Researcher: The target is the T9SS C-terminal target domain-containing protein from Brumimicrobium aurantiacum.

Target sequence: MTSSGICYPNPASNAHILVVNGFEQKKLIVELFDLQGRRLETIYNGVADKKQTFEINVSHLNSGMYFYSVKSEGIHKSIRFIKQ

Starting minibinder: SKELKRKIIKGLFSIIERKEGKDSAEYKYLKKLYKKAYGKDIDEISDKTLSRYEGLGEKYYKKYAKERGFDDEDDENTQLVGILSLATILINQ

In silico complex, binder last:
């Protein structure tokens, strides 16, 4: 099963949606980082459904580039976005 | 050292240019950051000069990515995050 992740809209203004797939019944950790490597938020830490959808408010972030780190059982995906 | 840092940054720019192109949001982000930090346009440095340091850039971003847990040799998006993050940190120092 192929894991994947996407967020939209990108660029984001106030909020956007992060969708991650392929982690059904696995431990899933989703974290928001800035490009200086600081962890800004923990979005999710638990057992995943087949498809996880996260509505995330980003209105508090300064304009710039950010990423979500998605980790599960030896798999690591990164999803970049631009905050306007 | 400042000399080593500057060489690594050049290598990282060359890697981003090769992977994403100068029109990419990633390259433009770093270019803007570089101009703010150094008062200079990275495009004044030739592509040939930048590419001279790609090996150095690659060595350091892989080390950084492994130390930070951003390493996944099979995921290009995770590689790009490591490159962008290291470049951001070095430029802001």
């Amino acid at each position: 099963m192929t894991s994947s992740g996407i967020c939209y809209p990108n660029p984001a203004s106030n909020a956007h949606i992060l969708v991650v797939n392929g982690f059904e019944q696995k431990k899933l950790i989703v974290e928001l980082f800035d490009l200086q490597g600081r962890r800004l938020e923990t979005i999710y830490n638990g057992v995943a459904d087949k498809k996880q959808t996260f509505e995330i408010n980003v209105s508090h972030l300064n304009s710039g580039m950010y990423f979500y780190s998605v980790k599960s059982e030896g798999i690591h995906k990164s999803i970049r976005f631009i905050k306007q | 050292s400042k000399e080593l840092k500057r060489k690594i940054i050049k290598g990282l720019f060359s890697i981003i240019e090769r992977k994403e192109g100068k029109d990419s949001a990633e390259y433009k982000y770093l270019k803007k950051l570089y101009k703010k930090a150094y008062g200079k346009d990275i495009d004044e440095i030739s592509d040939k000069t930048l590419s001279r340091y790609e090996g150095l850039g690659e060595k350091y971003y892989k080390k950084y990515a492994k130390e930070r847990g951003f390493d996944d040799e099979d995921d290009e998006n995770t590689q790009l995050v490591g490159i962008l993050s290291l470049a951001t940190i070095l430029i802001n120092q």

Modeller: All structures and binding effects discussed here are inferred by computation, not observed in experiments.

Researcher: The binder's Glu26, in helix 2, rests against target Met65 and forms a salt bridge with target Arg80. Should Glu26 to Lys bind worse than our baseline, the starting design?

Modeller: Yes, it is predicted to bind far worse. The mutant has no reliable bound structure, but lysine would put a positive charge beside target Arg80, probably turning attraction into repulsion.

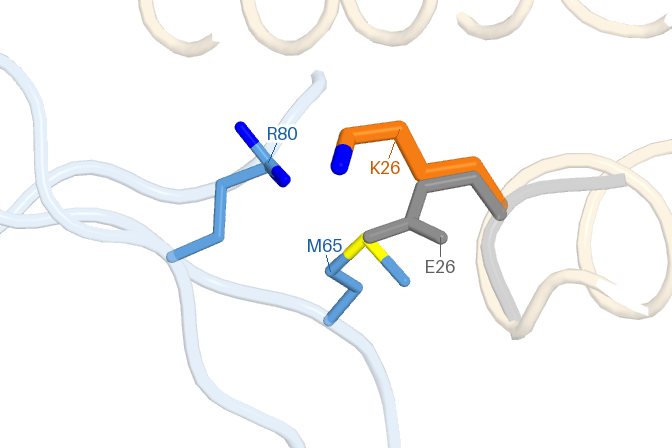
Glu26 to Lys overlaid on the baseline pose near target Met65 and Arg80, with the old side chain gray, the new one orange and target residues blue. In every panel, a dashed line is a polar contact in that particular model; some don't hold up in repeat predictions, and the text doesn't count them.

Researcher: The binder's loop residue Asp72 only grazes target His76. Does Asp72 to Glu gain or lose affinity?

Modeller: It loses predicted affinity, and its placement on the target is uncertain. The charge is unchanged, and so marginal a contact does not explain the loss.

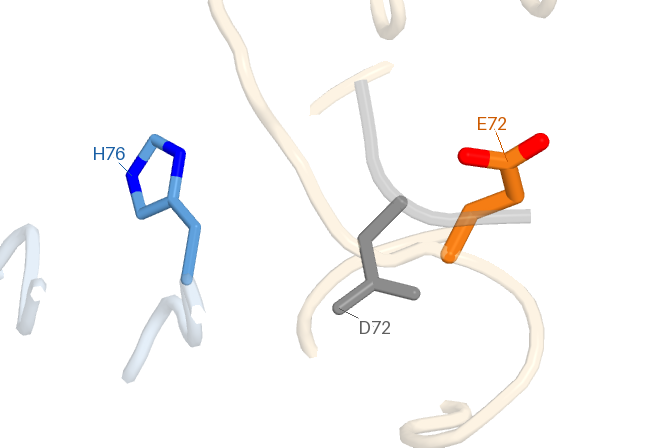
Asp72 to Glu, with target His76.

Researcher: Binder Glu26 meets target Met65 and Arg80, while binder Thr78, in helix 4, hydrogen-bonds to target Ser78. With Glu26 to Ser and Thr78 to Ala together, is binding tighter or looser?

Modeller: Looser, according to the prediction, with no dependable pose. Serine lacks the charge for a salt bridge and alanine lacks a hydroxyl, so either mutation could be responsible.

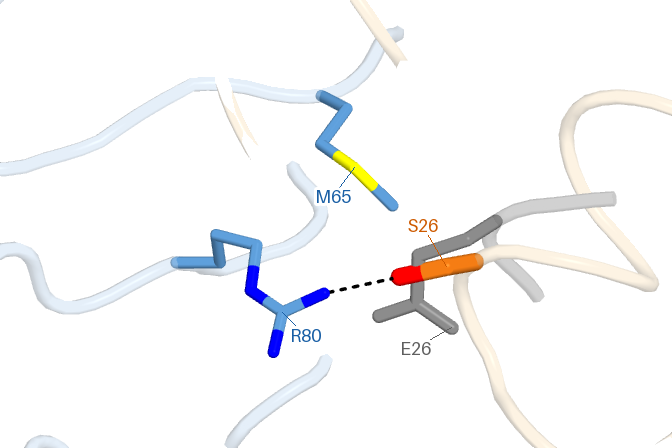
Glu26 to Ser, with target Met65 and Arg80.

Researcher: Does Thr78 to Val alone, at that hydrogen bond to target Ser78, give the target a stronger partner?

Modeller: No, a weaker one is expected. Its contacts cannot be assigned, but valine is roughly threonine's shape with a methyl replacing the hydroxyl, which suggests that hydrogen bonding matters here.

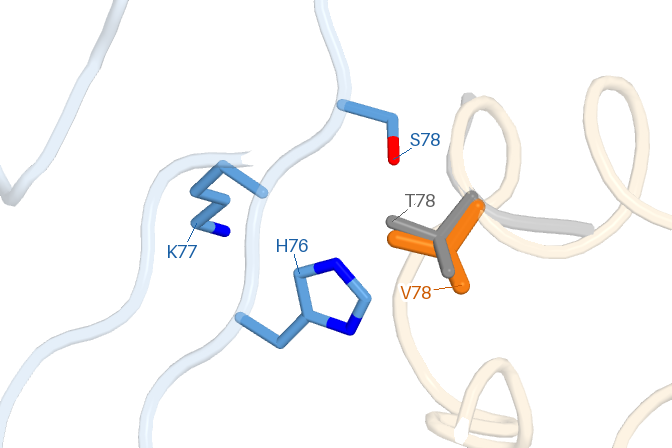
Thr78 to Val, with target His76, Lys77 and Ser78.

Researcher: Further along helix 4, binder Ile89 leans on target Gln36. Does Ile89 to Ser reduce the binder's hold?

Modeller: Yes, the modelled hold is reduced, and no clear binding arrangement emerges. A small polar serine probably cannot cover the surface that isoleucine does.

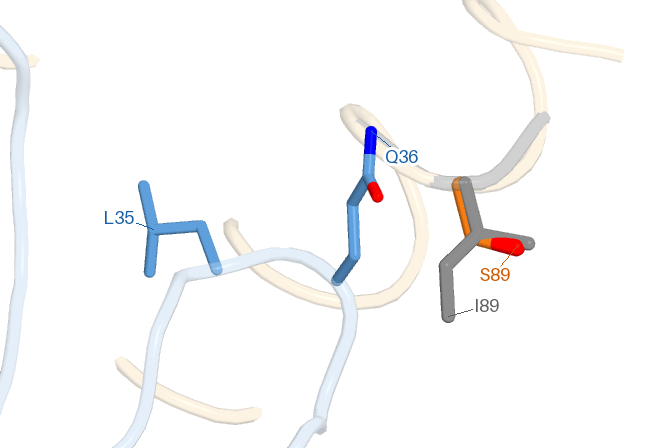
Ile89 to Ser overlaid on the baseline pose, with target Leu35 and Gln36.

Researcher: Binder Val81, also in helix 4, sits against target Phe67 and Arg80. Can I order Val81 to Ile without worrying about losing binding?

Modeller: No, binding is predicted to drop. There is no trustworthy pose to inspect, though the extra methyl group may crowd a site that valine already fills.

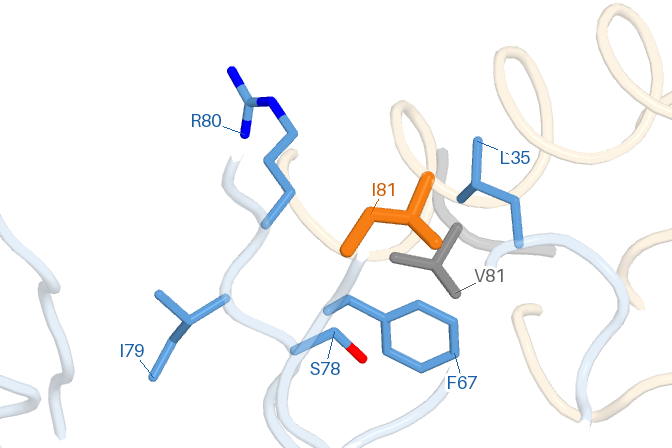
Val81 to Ile, with target Leu35, Phe67, Ser78, Ile79 and Arg80.

Researcher: Tyr29, in the binder's helix 2, touches target Leu35 and Met65. Should Tyr29 to Glu bind worse than the baseline?

Modeller: Yes, it is computed to be worse. Its position is unresolved, but a charged carboxylate is plausibly a poor substitute for an aromatic ring against these hydrophobic side chains.

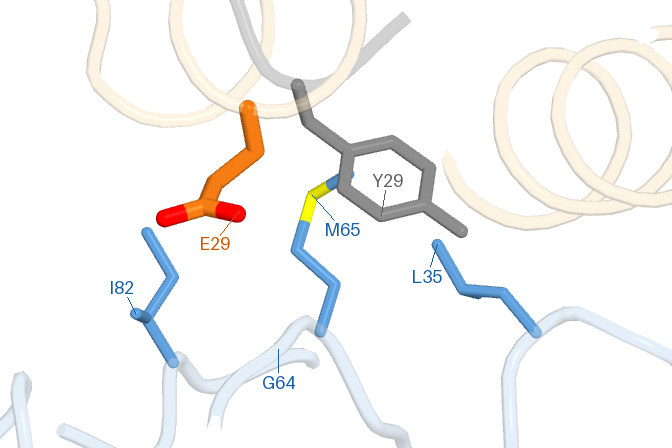
Tyr29 to Glu, with target Leu35, Gly64, Met65 and Ile82.

Researcher: The binder's Leu80, in helix 4, lies against the target's Arg80. Does Leu80 to Ile gain or lose affinity?

Modeller: It gains predicted affinity and becomes the baseline. Isoleucine keeps the contact, and binder Glu20 adds a salt bridge to the same arginine. Branching closer to the backbone may help position that arginine among its acidic partners.

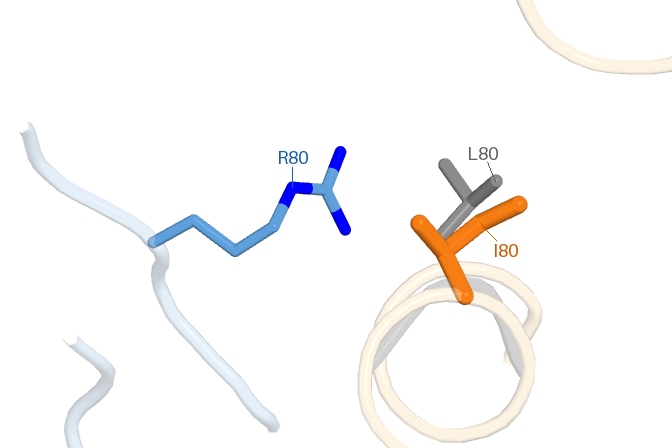
Binder Leu80 to Ile, with target Arg80.

Researcher: Binder Glu26 now touches target Met65 and Arg80, keeping its salt bridge. Does Glu26 to Tyr bind more tightly or more loosely?

Modeller: Far more loosely, as modelled. Tyrosine hydrogen-bonds to target Asn10 and the Arg80 backbone, and lies against target Arg80, Phe81 and Ile82. Other contacts shift, with binder Tyr29 leaving target Leu35 and binder Arg68 leaving target Gly37. Like lysine and serine, tyrosine cannot form the salt bridge, which points to a need for negative charge.

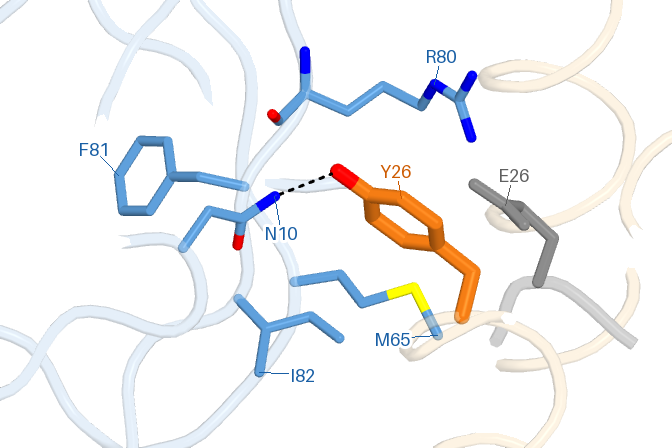
Glu26 to Tyr, with target Asn10, Met65, Arg80, Phe81 and Ile82.

Researcher: Binder Tyr64, in helix 3, brushes target Gln36 and Gly37, and binder Val81 meets target Phe67 and Arg80. Does Tyr64 to Glu with Val81 to Ile make a stronger partner?

Modeller: No, a much weaker one is predicted. Glu64 makes no lasting contact, Ile81 adds target Ser78, and binder Arg68 and Phe70 lose target Gly37. Val81 to Ile is unfavorable alone in the starting design, so it may contribute, but the two effects cannot be separated here.

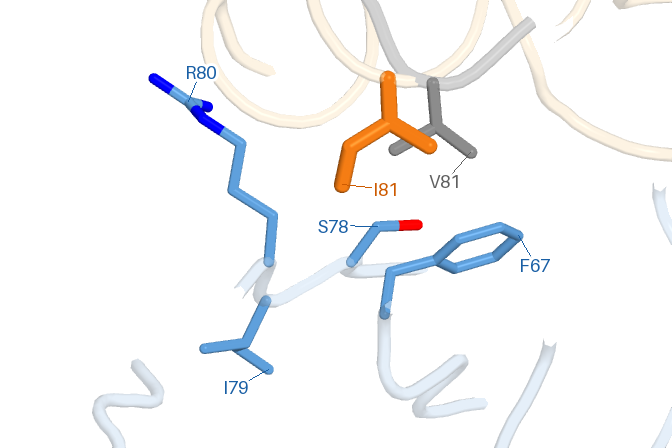
Val81 to Ile, with target Phe67, Ser78, Ile79 and Arg80.

Researcher: The binder's loop residue Gly69 has a backbone hydrogen bond with target Lys71. Binder Asn77, in helix 4, touches target Ser78 and hydrogen-bonds to target Arg80. Do Gly69 to Trp and Asn77 to Ser together reduce the hold?

Modeller: No, the computed hold is about the same, and neither is kept. Trp69 settles against target Phe33 and Gly37, while binder Arg68 and Phe70 lose that glycine. Ser77 bonds to target Arg80 and the Ser78 backbone. Gains and losses may cancel.

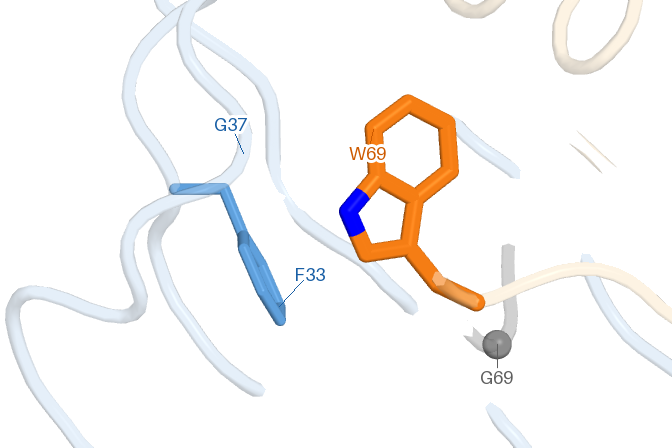
Gly69 to Trp, with target Phe33 and Gly37.

Researcher: Can I order Asn77 to Leu, at that same contact with target Ser78 and Arg80, without losing binding?

Modeller: No, binding is expected to fall sharply, and the mutant cannot be placed reliably. Asparagine and serine both offer side-chain hydrogen bonds to target Arg80. Leucine cannot, which is the likely problem.

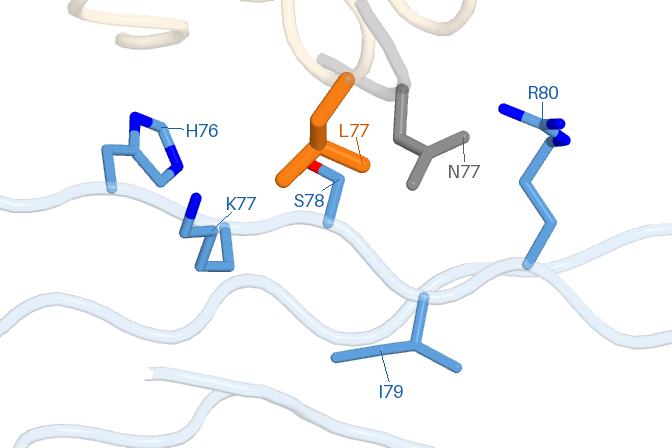
Asn77 to Leu overlaid on the baseline pose, with target His76 through Arg80.

Researcher: Asp75, in the binder's loop, rests against target Lys77 and forms a salt bridge with it. Should Asp75 to Gln bind worse?

Modeller: Yes, far worse in the prediction. The bound geometry is uncertain, but neutral glutamine presumably gives up a useful attraction to the lysine.

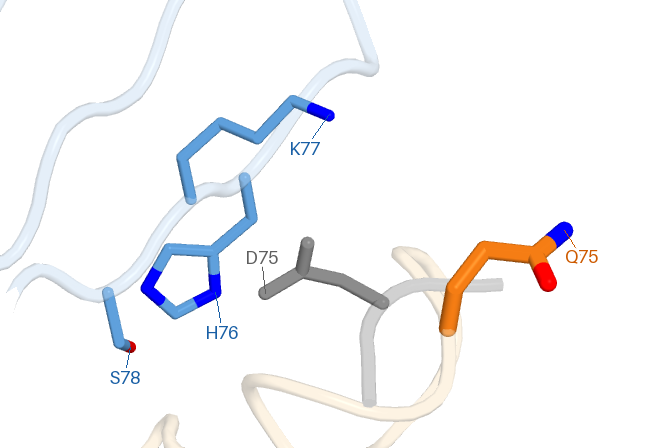
Asp75 to Gln, with target His76, Lys77 and Ser78.

Researcher: Binder Ser85, in helix 4, hydrogen-bonds to the target backbone at Leu35 and Gly37. Does Ser85 to Phe gain or lose affinity?

Modeller: It loses a great deal of predicted affinity. The ring covers target Leu35, Gln36 and Gly37, but the hydrogen bonds disappear, and binder Arg68 and Phe70 stop packing against that glycine. Despite new contacts elsewhere, this target loop seems to prefer a small polar neighbor.

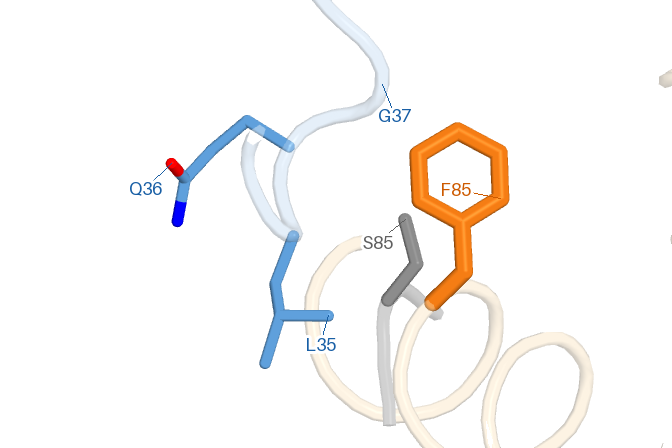
Ser85 to Phe, with target Leu35, Gln36 and Gly37.

Researcher: Binder Thr78 still hydrogen-bonds to target Ser78. Does Thr78 to Asp bind more tightly or more loosely?

Modeller: Much more tightly, as modelled, so it joins Ile80 in the baseline. Aspartate hydrogen-bonds to target His76 and to both the side chain and backbone of target Ser78, and lies against target His76 and Lys77. Binder Phe70 gains target His76, although it and binder Arg68 lose target Gly37. A carboxylate probably suits this polar, basic strand, extending the bonding that threonine offers and valine lacks.

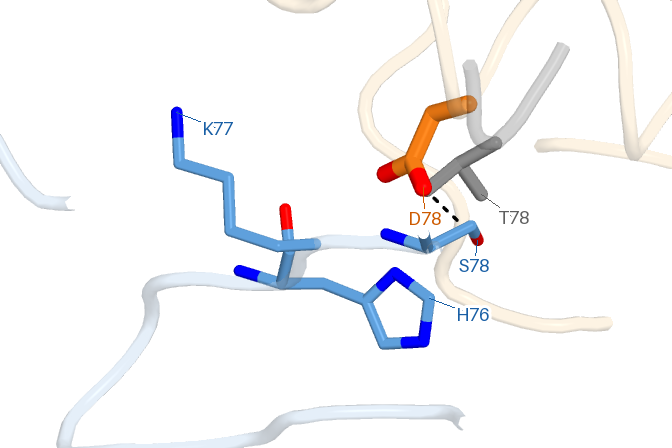
Thr78 to Asp, with target His76, Lys77 and Ser78.

Researcher: In this baseline, neither the binder's loop residue Asp72 nor its helix 4 residue Gly82 consistently touches the target. Does Asp72 to Asn with Gly82 to Ala make a stronger partner?

Modeller: Yes, a stronger one is predicted, and both are carried forward. Asn72 hydrogen-bonds to the backbone of target His76, while Ala82 makes no persistent contact. Binder Arg68 regains target Gly37, and binder Phe70 reaches target Phe33. However, binder Glu20 and Asp75 lose their salt bridges, and binder Tyr29 leaves target Met65. The new bond may help, or alanine may steady the helix, but neither mutation is isolated.

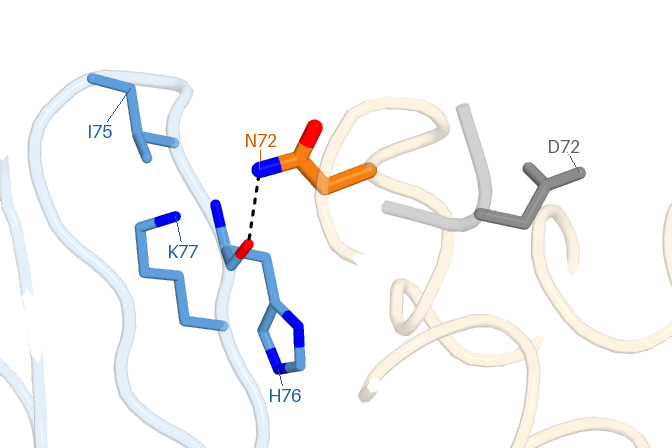
Asp72 to Asn, with the earlier binder overlaid on the new pose beside target Ile75, His76 and Lys77.

Researcher: Binder Asp78 engages target His76, Lys77 and Ser78. Does the reversion, Asp78 to Thr, reduce the hold in this setting?

Modeller: Yes, the computed hold is greatly reduced. Threonine keeps the bonds to target Ser78 but loses target His76 and Lys77. Contacts gained elsewhere apparently do not compensate, which supports the value of aspartate's charge and wider bonding.

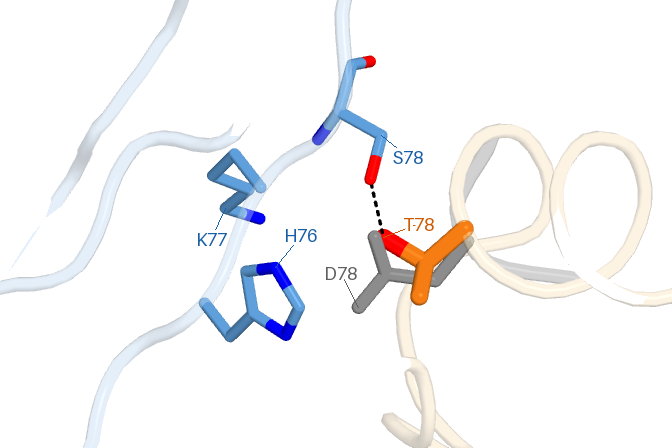
Asp78 to Thr, with target His76, Lys77 and Ser78.

Researcher: The binder's loop residue Phe70 nestles against target Phe33, Phe67 and His76. Can I order Phe70 to Met without losing binding?

Modeller: Yes, binding is expected to hold about steady, though the baseline keeps phenylalanine. Methionine retains target Phe67 and His76 while losing Phe33, so a flexible hydrophobic side chain seems sufficient.

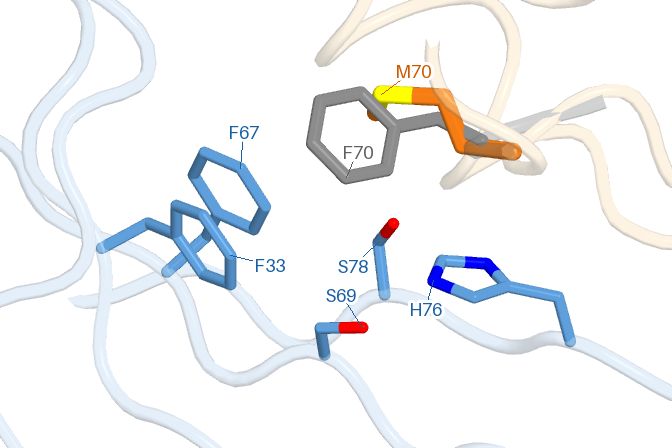
Phe70 to Met, with target Phe33, Phe67, Ser69, His76 and Ser78.

Researcher: Binder Ile89 still leans on target Gln36. Should Ile89 to Met bind worse than the baseline?

Modeller: Yes, it is predicted to be worse. Methionine finds no stable contact, and binder Thr88 loses target Leu35. With serine also unfavorable, isoleucine's compact, branched shape may matter as well as its hydrophobicity.

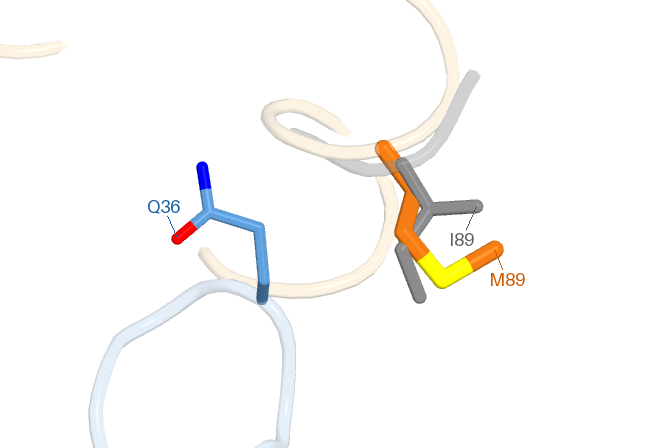
Ile89 to Met, with target Gln36.

Researcher: Which design is best overall?

Modeller: The one combining Leu80 to Ile, Thr78 to Asp, Asp72 to Asn and Gly82 to Ala. It is predicted to bind far better than the starting design, with a confidently modelled interface.

Final sequence: SKELKRKIIKGLFSIIERKEGKDSAEYKYLKKLYKKAYGKDIDEISDKTLSRYEGLGEKYYKKYAKERGFDNEDDENDQIVAILSLATILINQ

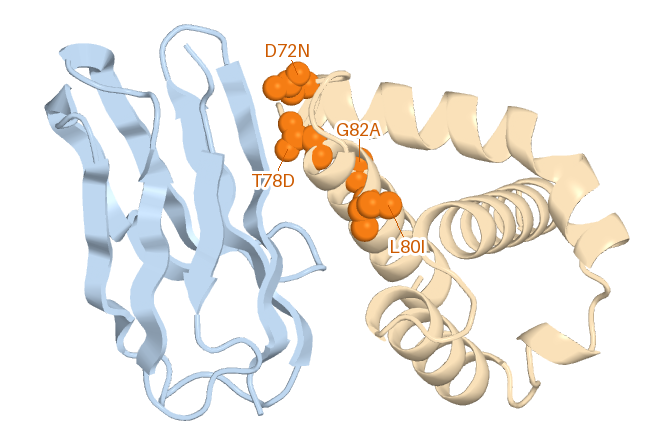
The whole final complex, with the target pale blue, the binder pale orange and the side chains that differ from the start as orange spheres.

Researcher: What does this target want from a binder?

Modeller: The predictions favor polar and acidic partners along the target strand from His76 to Arg80. On the binder, that means Asp78 for its hydrogen bonds, Glu26 for its salt bridge, Asp75 beside target Lys77, and a small hydrogen-bonding residue at position 77. Binder Asn72 and Ala82 are favored as a pair.

Around these, the predictions favor closely fitted hydrophobic groups: binder Ile80 and Val81 against target Arg80, with Val81 also on target Phe67, and phenylalanine or methionine at binder position 70. The target loop from Leu35 to Gly37 is best served by the binder's aromatic Tyr29, small polar Ser85 and branched Ile89.

They argue against removing the acids at binder positions 26, 75 and 78, putting nonpolar residues at 77 or 78, adding charge at 29, lengthening the acid at 72, or enlarging 81 or 85. A bigger side chain can touch more of this target and still lower predicted affinity when it gives up a salt bridge or hydrogen bond.